# Tuning a nanobody against LolD, one side chain at a time

The target was LolD, the ATP-binding protein of the bacterial lipoprotein-releasing system.

Target sequence: MAIIQLSNISKTYQETKVPVHALNGISLEIEKEEFTAIVGPSGCGKTTLLNLIGGLDHPSSGRVVLDGTDITRLKDSRLIDFRLHKIGFVFQAYNLIPVLTALENVSFIMQLQGRPEKEIRERARRLLEHVGLGDRMHNRPNELSGGQQQRVAVARALASRPVFVLADEPTANLDSSATARLLDMMAQLNREEGMTFLFSTHDHRVIERARRVITLEDGKVVSDTKSLQYEAR

Starting nanobody, numbered sequentially and not by an antibody scheme: QLQLVESGGGLVQAGGSLRLSCTASGSTVAGGWFRQGPGKEREFVAYIIGGNGKTYYADSVKGRFTISRDNAKNTLYLQMNSLKSEDTAVYYCAAISLRLALKEVWGKGTRVTVSS

In silico complex, binder last:
């Protein structure tokens, strides 16, 4: 069953006298456990598309249905709560709270959900160990490399127990070795834990690991390529 | 679209007290205060988490400054006691809203001058 369903999505920005048609009638579905990249040249609409899927912006027309909920009909307060519980986010800029340790950054999401303190402590520690940062969980972001910060961000994204994770240019600020480690770790989460990932990227290393590649051009889907065989076999 | 407005800055004698306020145009889930002294980089002062109320302080202000929040008024407070000349700075409020997927938003600052 599809966990992301887009029906005739269009987005037009009217901030100047020349409107910008960022998305022009996109329909697609993402299934559970996908590891899927959205690609295309700068300005093709991929960031706009991820913002709509993440509920961070509203479409001009069409519908976005996530995990059976039509988010295009939710009031803002309901949409905020939906994002907190259903969607994990990984951003190019990490967006970690600098005064908090890695453990506290991961814990923060569950505190916002109102979860019991014992559950928060146990899960945050386990997630940081899972992303290879058990020995760094008391470090603050300024004591971590960019690759380590992004792995904290992945742990934070998972802490909420989301239905899927959106990753917007997650490797853009990382060197080659940090990129490889991050992508291998996310691929392992996908294959072993069944976590669904949807990437916006231009990084060929992300594209090579994706089992589905959706190409945008001028706000339209121009190709949608799926693997018919397991890549790791 | 979250907006933050700081107030409560001014001129005060060393040893005195001030209370800064930061009013947000909407709900926030965490926030704090940062400051930039003359010729210095912006530095952390104090932070408070909305859910559990946990607070964090820079070592230079522990015991003298107290951060608090009033959720009904969407307002953060910084009570500053036993002020020193080294506390002279522009004080900035920063806060996080779930509407912005945890992106931090900053106010324009309020000036605090501590005279000897």
């Amino acid at each position: 069953m599809a966990i992301i369903q887009l029906s005739n999505i269009s987005k037009t920005y009217q901030e100047t006298k020349v409107p910008v048609h960022a998305l022009n009638g996109i329909s697609l579905e993402i299934e559970k456990e996908e590891f899927t990249a959205i690609v295309g040249p700068s300005g093709c609409g991929k960031t706009t598309l991820l913002n709509l899927i993440g509920g961070l912006d509203h479409p001009s027309s069409g519908r976005v249905v996530l995990d059976g909920t039509d988010i295009t009909r939710l009031k803002d307060s309901r949409l905020i709560d939906f994002r907190l519980h259903k969607i994990g986010f990984v951003f190019q800029a990490y967006n970690l709270i600098p005064v908090l340790t890695a453990l506290e950054n991961v814990s923060f999401i569950m505190q916002l959900q109102g979860r019991p303190e014992k559950e928060i402590r146990e899960r945050a520690r386990r997630l940081l160990e899972h992303v290879g940062l058990g020995d760094r969980m008391h470090n603050r972001p300024n004591e971590l490399s960019g690759g380590q910060q992004q792995r904290v961000a992945v742990a934070r994204a998972l802490a909420s127990r989301p239905v899927f994770v959106l990753a917007d240019e997650p490797t853009a600020n990382l060197d080659s070795s940090a990129t490889a480690r991050l992508l291998d770790m996310m691929a392992q989460l996908n294959r072993e834990e069944g976590m669904t990932f949807l990437f916006s990227t231009h990084d060929h290393r992300v594209i090579e690991r994706a089992r589905r590649v959706i190409t945008l051009e001028d706000g339209k889907v121009v190709s949608d390529t799926k693997s018919l065989q397991y890549e790791a076999r | 679209q979250l907006q933050l407005v700081e107030s409560g800055g001014g001129l005060v004698q060393a040893g005195g007290s001030l209370r800064l306020s930061c009013t947000a145009s909407g709900s926030t889930v965490a926030g704090g205060w940062f400051r930039q002294g003359p010729g210095k980089e912006r530095e952390f002062v104090a932070y408070i988490i909305g859910g559990n109320g946990k607070t964090y302080y820079a070592d230079s202000v522990k015991g003298r400054f107290t951060i608090s929040r009033d959720n009904a008024k969407n307002t953060l407070y910084l009570q500053m006691n036993s002020l020193k000349s080294e506390d002279t700075a522009v004080y900035y409020c920063a806060a996080i809203s779930l509407r912005l997927a945890l992106k931090e938003v900053w106010g324009k600052g309020t000036r605090v001058t501590v005279s000897s």

Every structure and every effect described here came from computational prediction, and none was measured.

## 1. I49F

Of the starting design and its I49F mutant, the better predicted binder was the starting design. It therefore remained the reference, the best design so far and the one on which the next mutant was built.

The nanobody's Ile49 rested against Phe108 of LolD. Phenylalanine kept that contact and also reached the target's Ile97 and Leu100. Touching more hydrophobic surface did not help, which suggested that a rigid ring fitted this spot less comfortably than a compact, branched side chain.

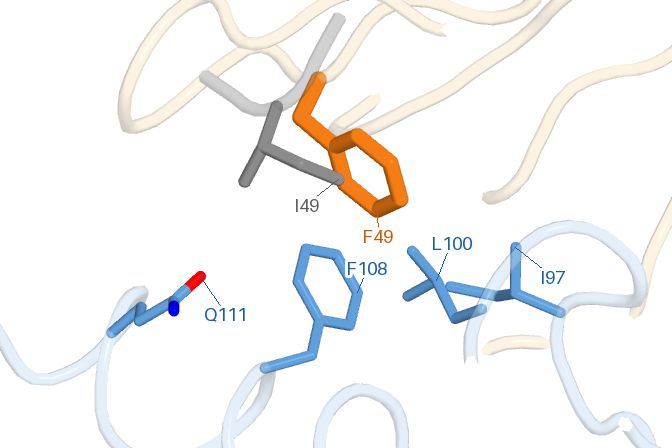
I49F, with the old side chain in gray, the new one in orange, and LolD's Ile97, Leu100, Phe108 and Gln111 in blue. Throughout, dashed lines are the polar contacts of just the one model drawn; a bond that most other predictions lack is treated as absent in the text.

## 2. V29I

For the nanobody in complex with LolD, V29I was predicted to be an affinity-neutral change. Val29 lay against the target's Leu112, and isoleucine, one carbon larger, reached Phe108 as well.

Meanwhile, the binder's Ala30 lost touch with Phe108, and its Tyr56 traded packing against LolD's Glu104 for Val99. The mutation seemed to redistribute contacts with no net benefit, and Val29 stayed.

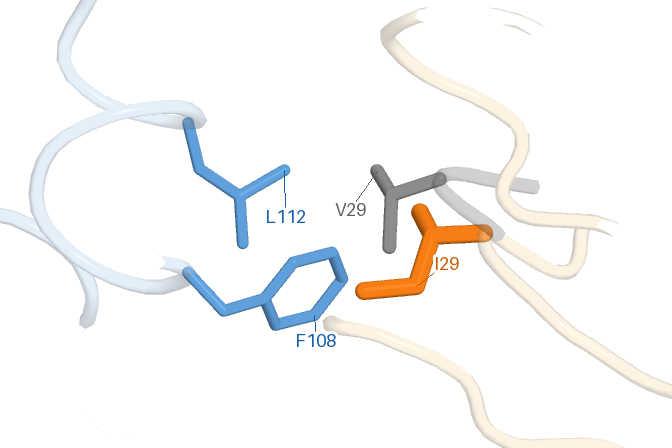
V29I beside Phe108 and Leu112 of the target.

## 3. K54N

Modeling suggested that the binder retained its affinity upon K54N. Lys54 had formed a salt bridge with LolD's Glu104, whereas the shorter, uncharged asparagine found no lasting partner. Elsewhere, the binder's Leu102 picked up the target's Ile109, and its Tyr56 stopped packing against Glu104.

The salt bridge appeared dispensable, perhaps because water competes well for charged groups. The reference was unchanged.

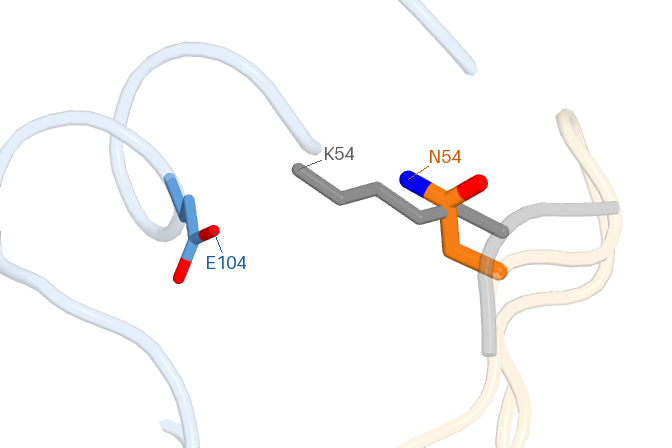
K54N and the target's Glu104.

## 4. L102W

With L102W included, the binder was expected to track the reference closely. Leu102 only grazed LolD's Phe108, Ile109 and Arg156. Tryptophan settled against the target's Phe91, Phe108, Ile109 and Leu112, and the neighboring binder residue Ala101 gained a backbone hydrogen bond to LolD's Asn95.

These contacts did not explain the flat result. The site evidently had room for a large ring but offered no predicted reward for it, so leucine was kept.

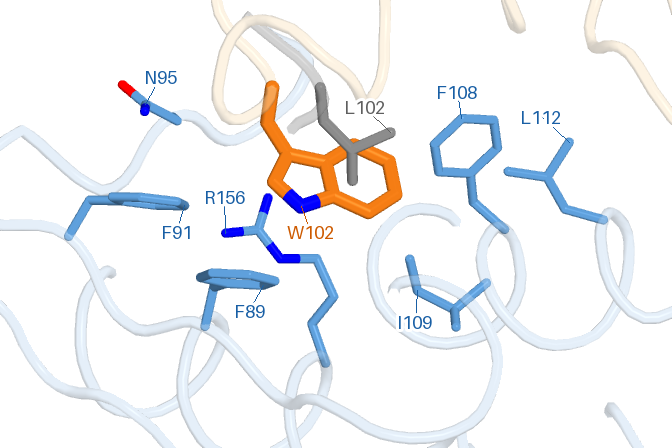
L102W among target residues including Phe91, Asn95, Phe108, Ile109 and Leu112.

## 5. Y56R

With Y56R, affinity for the target was predicted to decrease. Tyr56 did two jobs in the reference, packing against LolD's Leu100 and Glu104 and hydrogen bonding to that glutamate. Arginine made a salt bridge with Glu104 and a hydrogen bond to the backbone of the target's Val99, while the binder's Leu102 gained contact with Ile109.

However, the ring's packing was gone, and the new positive charge sat close to LolD's Arg140. Either cost could have outweighed the polar gains, and the mutation was dropped.

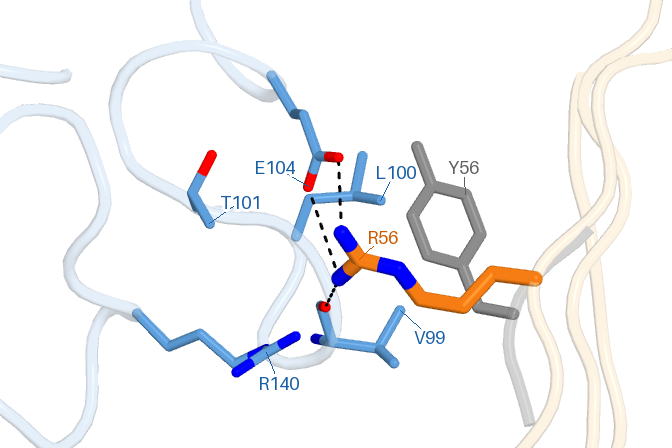
Y56R with LolD's Val99, Leu100, Glu104 and Arg140.

## 6. Y56N

The computed binding outlook for Y56N was negative. Asparagine made no stable contact with LolD, giving up the tyrosine's packing against the target's Leu100 and Glu104 along with its hydrogen bond.

This mutant brought no charge near LolD's Arg140 and still fell behind. The simplest reading of both replacements was that losing the tyrosine itself mattered, plausibly through its packing. Tyr56 stayed.

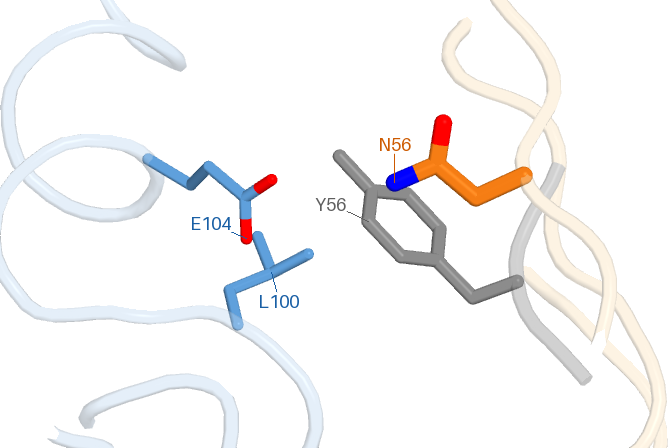
Y56N next to Leu100 and Glu104 of the target.

## 7. I49Y

Between the reference and the I49Y mutant, the predictions favored the reference. Where Ile49 had touched only LolD's Phe108, tyrosine also met Leu100 and Gln111 and formed a hydrogen bond with the glutamine.

As with phenylalanine, the extra contacts came with a worse result. A hydrogen bond apparently could not make up for placing an aromatic ring here, and the mutation was set aside.

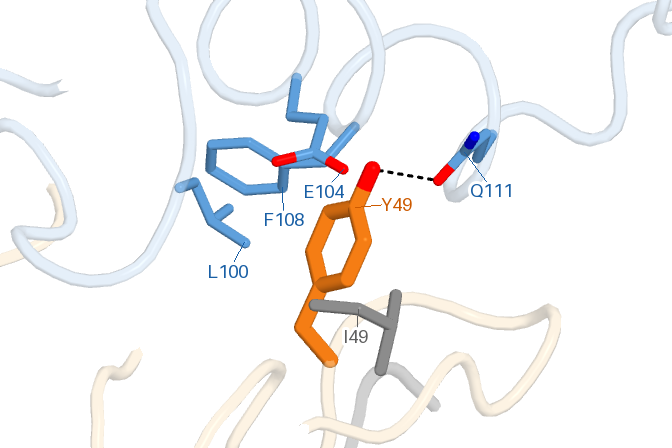
I49Y with the target's Leu100, Glu104, Phe108 and Gln111.

## 8. N52L

In the modeled complex, N52L was neutral for affinity. Asn52 just brushed LolD's Gln111, and leucine made no consistent contact at all. The binder's Tyr56 shifted its packing from the target's Glu104 to Val99, its Leu102 gained Ile109, and its Ala30 lost Phe108.

A hydrophobic side chain generally helps only if it has a surface to bury itself against, and this one seemed to find none. Asn52 was retained.

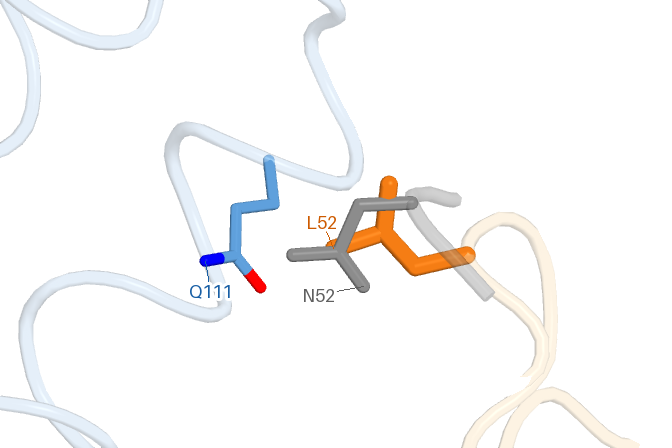
N52L and Gln111 of LolD.

## 9. I49W

Modeling indicated that the binder lost a great deal of affinity upon I49W. Like tyrosine, tryptophan kept the contact with LolD's Phe108, added Leu100 and Gln111, and hydrogen bonded to Gln111. The binder's Ala30 lost its contact with Phe108, but that had also happened in neutral mutants and was unlikely to explain the drop.

All three aromatics at position 49 did worse than isoleucine, and the largest did worst. That pattern pointed to limited space, and Ile49 stayed.

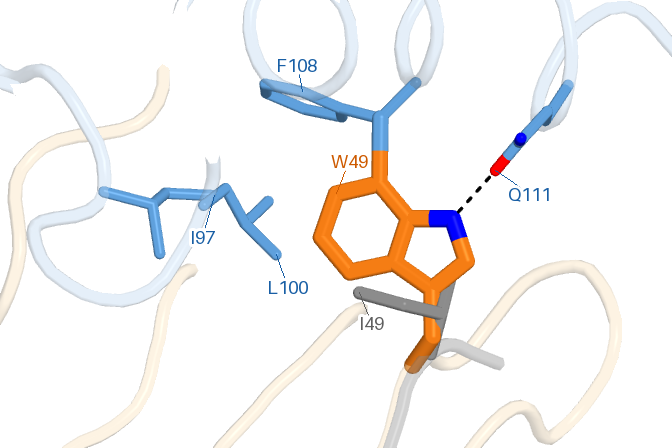
I49W alongside the target's Ile97, Leu100, Phe108 and Gln111.

## 10. L98Y

A binder carrying L98Y was expected to perform about as well as the reference. Leu98 nestled against LolD's Ile80, Leu84 and Leu112, all in helices, and made a backbone hydrogen bond to Arg83. Tyrosine packed against the target's Arg83 and Leu84 instead, without that bond.

One set of contacts seemed able to stand in for the other. With nothing gained, leucine remained.

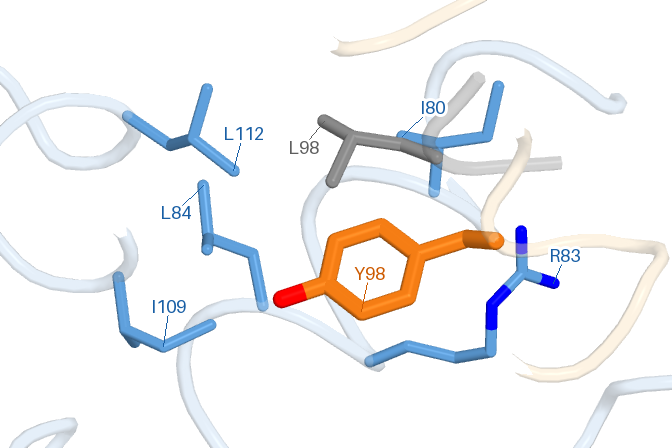
L98Y with LolD's Ile80, Arg83, Leu84, Ile109 and Leu112.

## 11. A30D

In the case of A30D, predicted affinity fell sharply. In the reference, the small methyl group of Ala30 sat against LolD's Phe108. The mutant could not be placed reliably on the target, so there were no new contacts to interpret.

A likely cause was the cost of stripping water from a carboxylate and pressing it against a hydrophobic surface. The mutation was discarded.

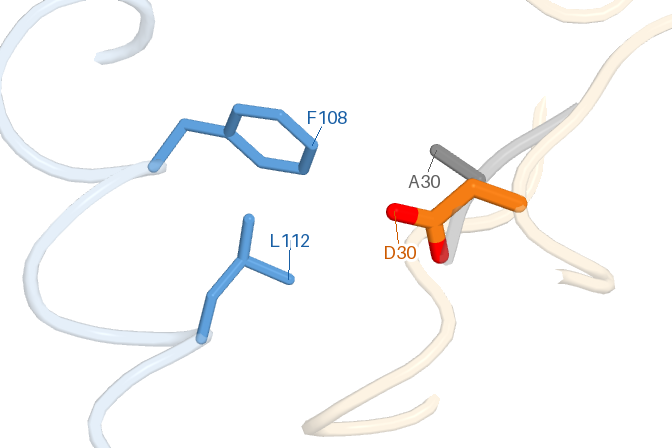
A30D laid onto the reference's pose, near the target's Phe108 and Leu112.

## 12. Y47R

For Y47R, the predicted binding outlook was strongly negative. Tyr47 had covered Ile97 and Val99 in a loop of LolD, and with arginine in its place no dependable binding pose emerged.

This stretch of the target, from Leu96 to Leu100, carried only nonpolar side chains. Swapping a broad ring for a flexible, charged group probably removed useful packing and left the charge without a partner. Tyr47 was kept.

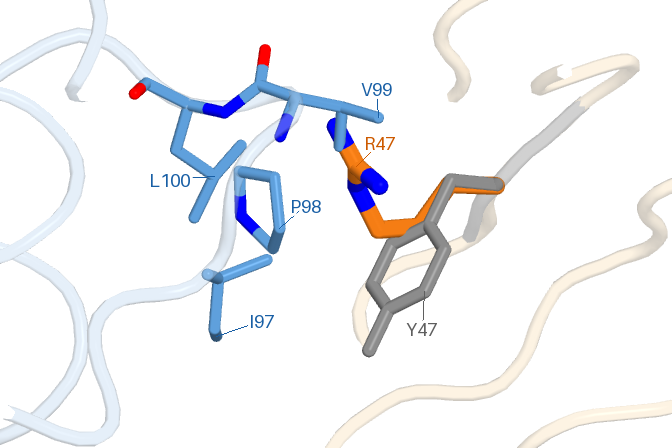
Y47R superimposed on the reference's pose, with LolD's Ile97, Pro98, Val99 and Leu100.

## 13. G51I

Of the reference and the G51I mutant, the better predicted binder was the mutant. Gly51 had no side chain and no persistent contact, while isoleucine reached Gln111 and Leu112 on a helix of LolD.

The binder's Tyr56 also moved its packing from the target's Glu104 to Val99, its Leu102 gained Ile109, and its Ala30 lost Phe108. The same shifts had accompanied the neutral N52L, so the new packing at position 51 was the likelier source of the gain. The G51I mutant became the reference.

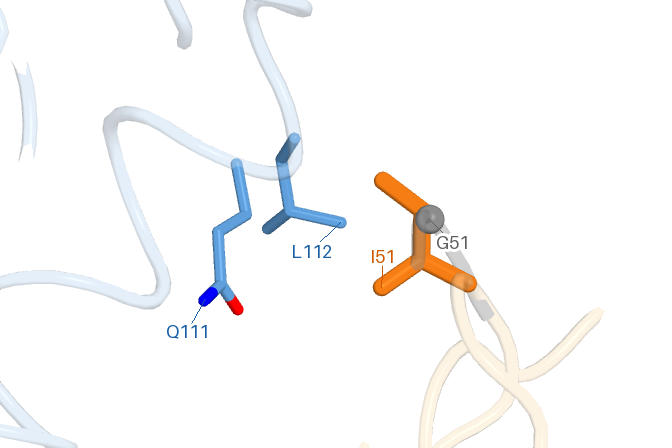
G51I beside Gln111 and Leu112 of the target.

## 14. K103R

Added on top of G51I, K103R was computed to be an affinity-enhancing change. Lys103 leaned on Phe91 in a strand of LolD, and arginine held that contact while extending to the target's Asn95. Some contacts were lost: the binder's Leu98 gave up its backbone hydrogen bond to Arg83, and its Arg99 and Ala101 stopped packing against LolD's Asp76 and Leu56, respectively.

Since the charge was unchanged, the benefit may have come from shape, with the flat guanidinium group offering more surface than lysine's amine. K103R was carried forward.

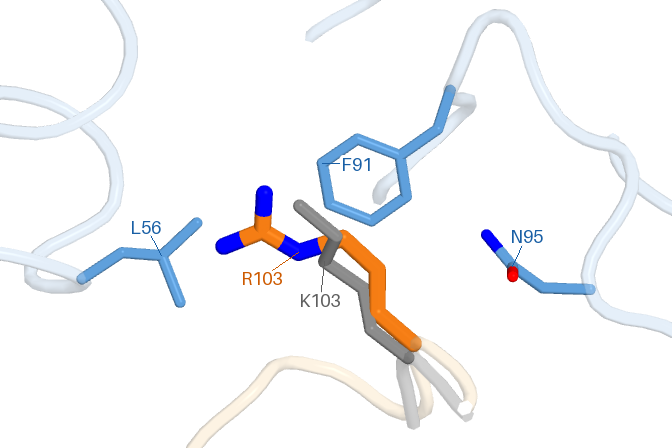
K103R with the target's Leu56, Phe91 and Asn95.

## 15. I96F

Modeling suggested that, upon I96F, the binder gained affinity over the reference carrying G51I and K103R. The nanobody's Ile96 had touched only Ile97 of LolD. Phenylalanine lay along the target's loop, meeting Asn95, Leu96, Ile97 and Pro98. The binder's Tyr47 also reached Pro98, and its Leu98 recovered the backbone hydrogen bond to Arg83.

The same isoleucine-to-phenylalanine swap had been unfavorable at position 49. Here the loop seemed to offer a surface broad enough for the ring, and the mutation was kept.

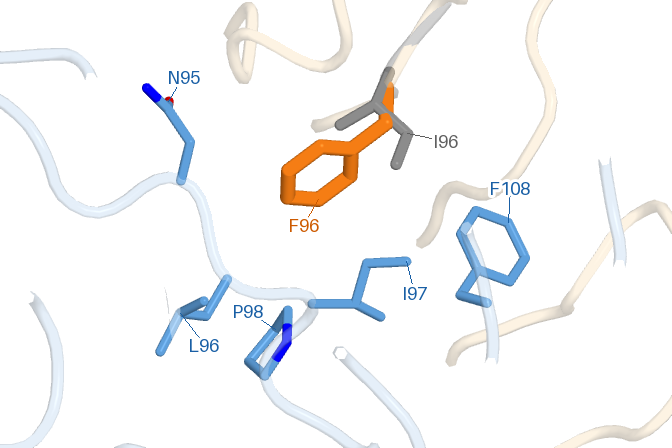
I96F with LolD's Asn95, Leu96, Ile97, Pro98 and Phe108.

## The final design

The best design overall combined G51I, K103R and I96F. It was predicted to bind far better than the starting nanobody, and its interface was modeled with confidence.

Final sequence: QLQLVESGGGLVQAGGSLRLSCTASGSTVAGGWFRQGPGKEREFVAYIIGINGKTYYADSVKGRFTISRDNAKNTLYLQMNSLKSEDTAVYYCAAFSLRLALREVWGKGTRVTVSS

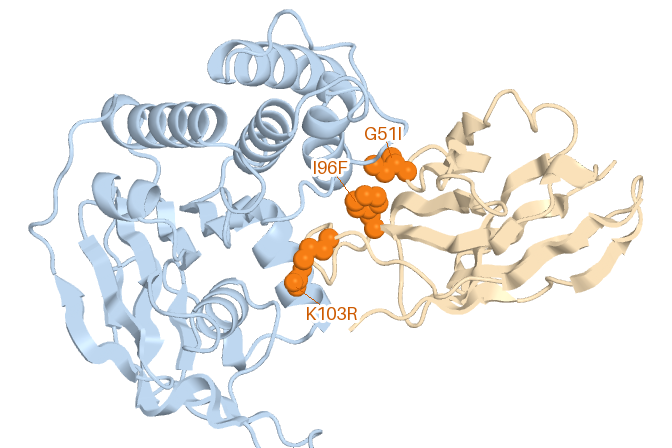
The whole final complex, with LolD in pale blue, the nanobody in pale orange, and the side chains changed by G51I, I96F and K103R as orange spheres.

## What LolD wanted from a binder

The predictions favored well-fitted hydrophobic coverage of two target surfaces. On LolD's loop from Asn95 to Leu100, they favored aromatic rings, supplied by the binder's Phe44, Tyr47, Tyr56 and Phe96, although Phe44 was never varied. On the helix bearing LolD's Phe108, Gln111 and Leu112, aliphatic side chains served well: the binder's Val29, Ile49, Ile51 and Leu102.

The nanobody's long CDR3 loop added to this core. Arginine was preferred to lysine at position 103, against the target's Phe91 and Asn95. In the final model, the binder's Leu98 packed against LolD's Ile80 and Leu112, its Arg99 formed a salt bridge with Asp76, and its Ala101 touched Phe89 and Phe91. Backbone hydrogen bonds tied this loop to the target's Arg83 and Asn95.

The predictions disfavored aromatic rings at binder position 49, aspartate at 30, arginine at 47, and either arginine or asparagine in place of Tyr56. Extra bulk at 29, 98 or 102, leucine at 52 and loss of the Lys54 salt bridge made little difference. Added contacts alone were a poor guide, and the modeled gains came where a side chain's size and shape appeared to match the surface facing it.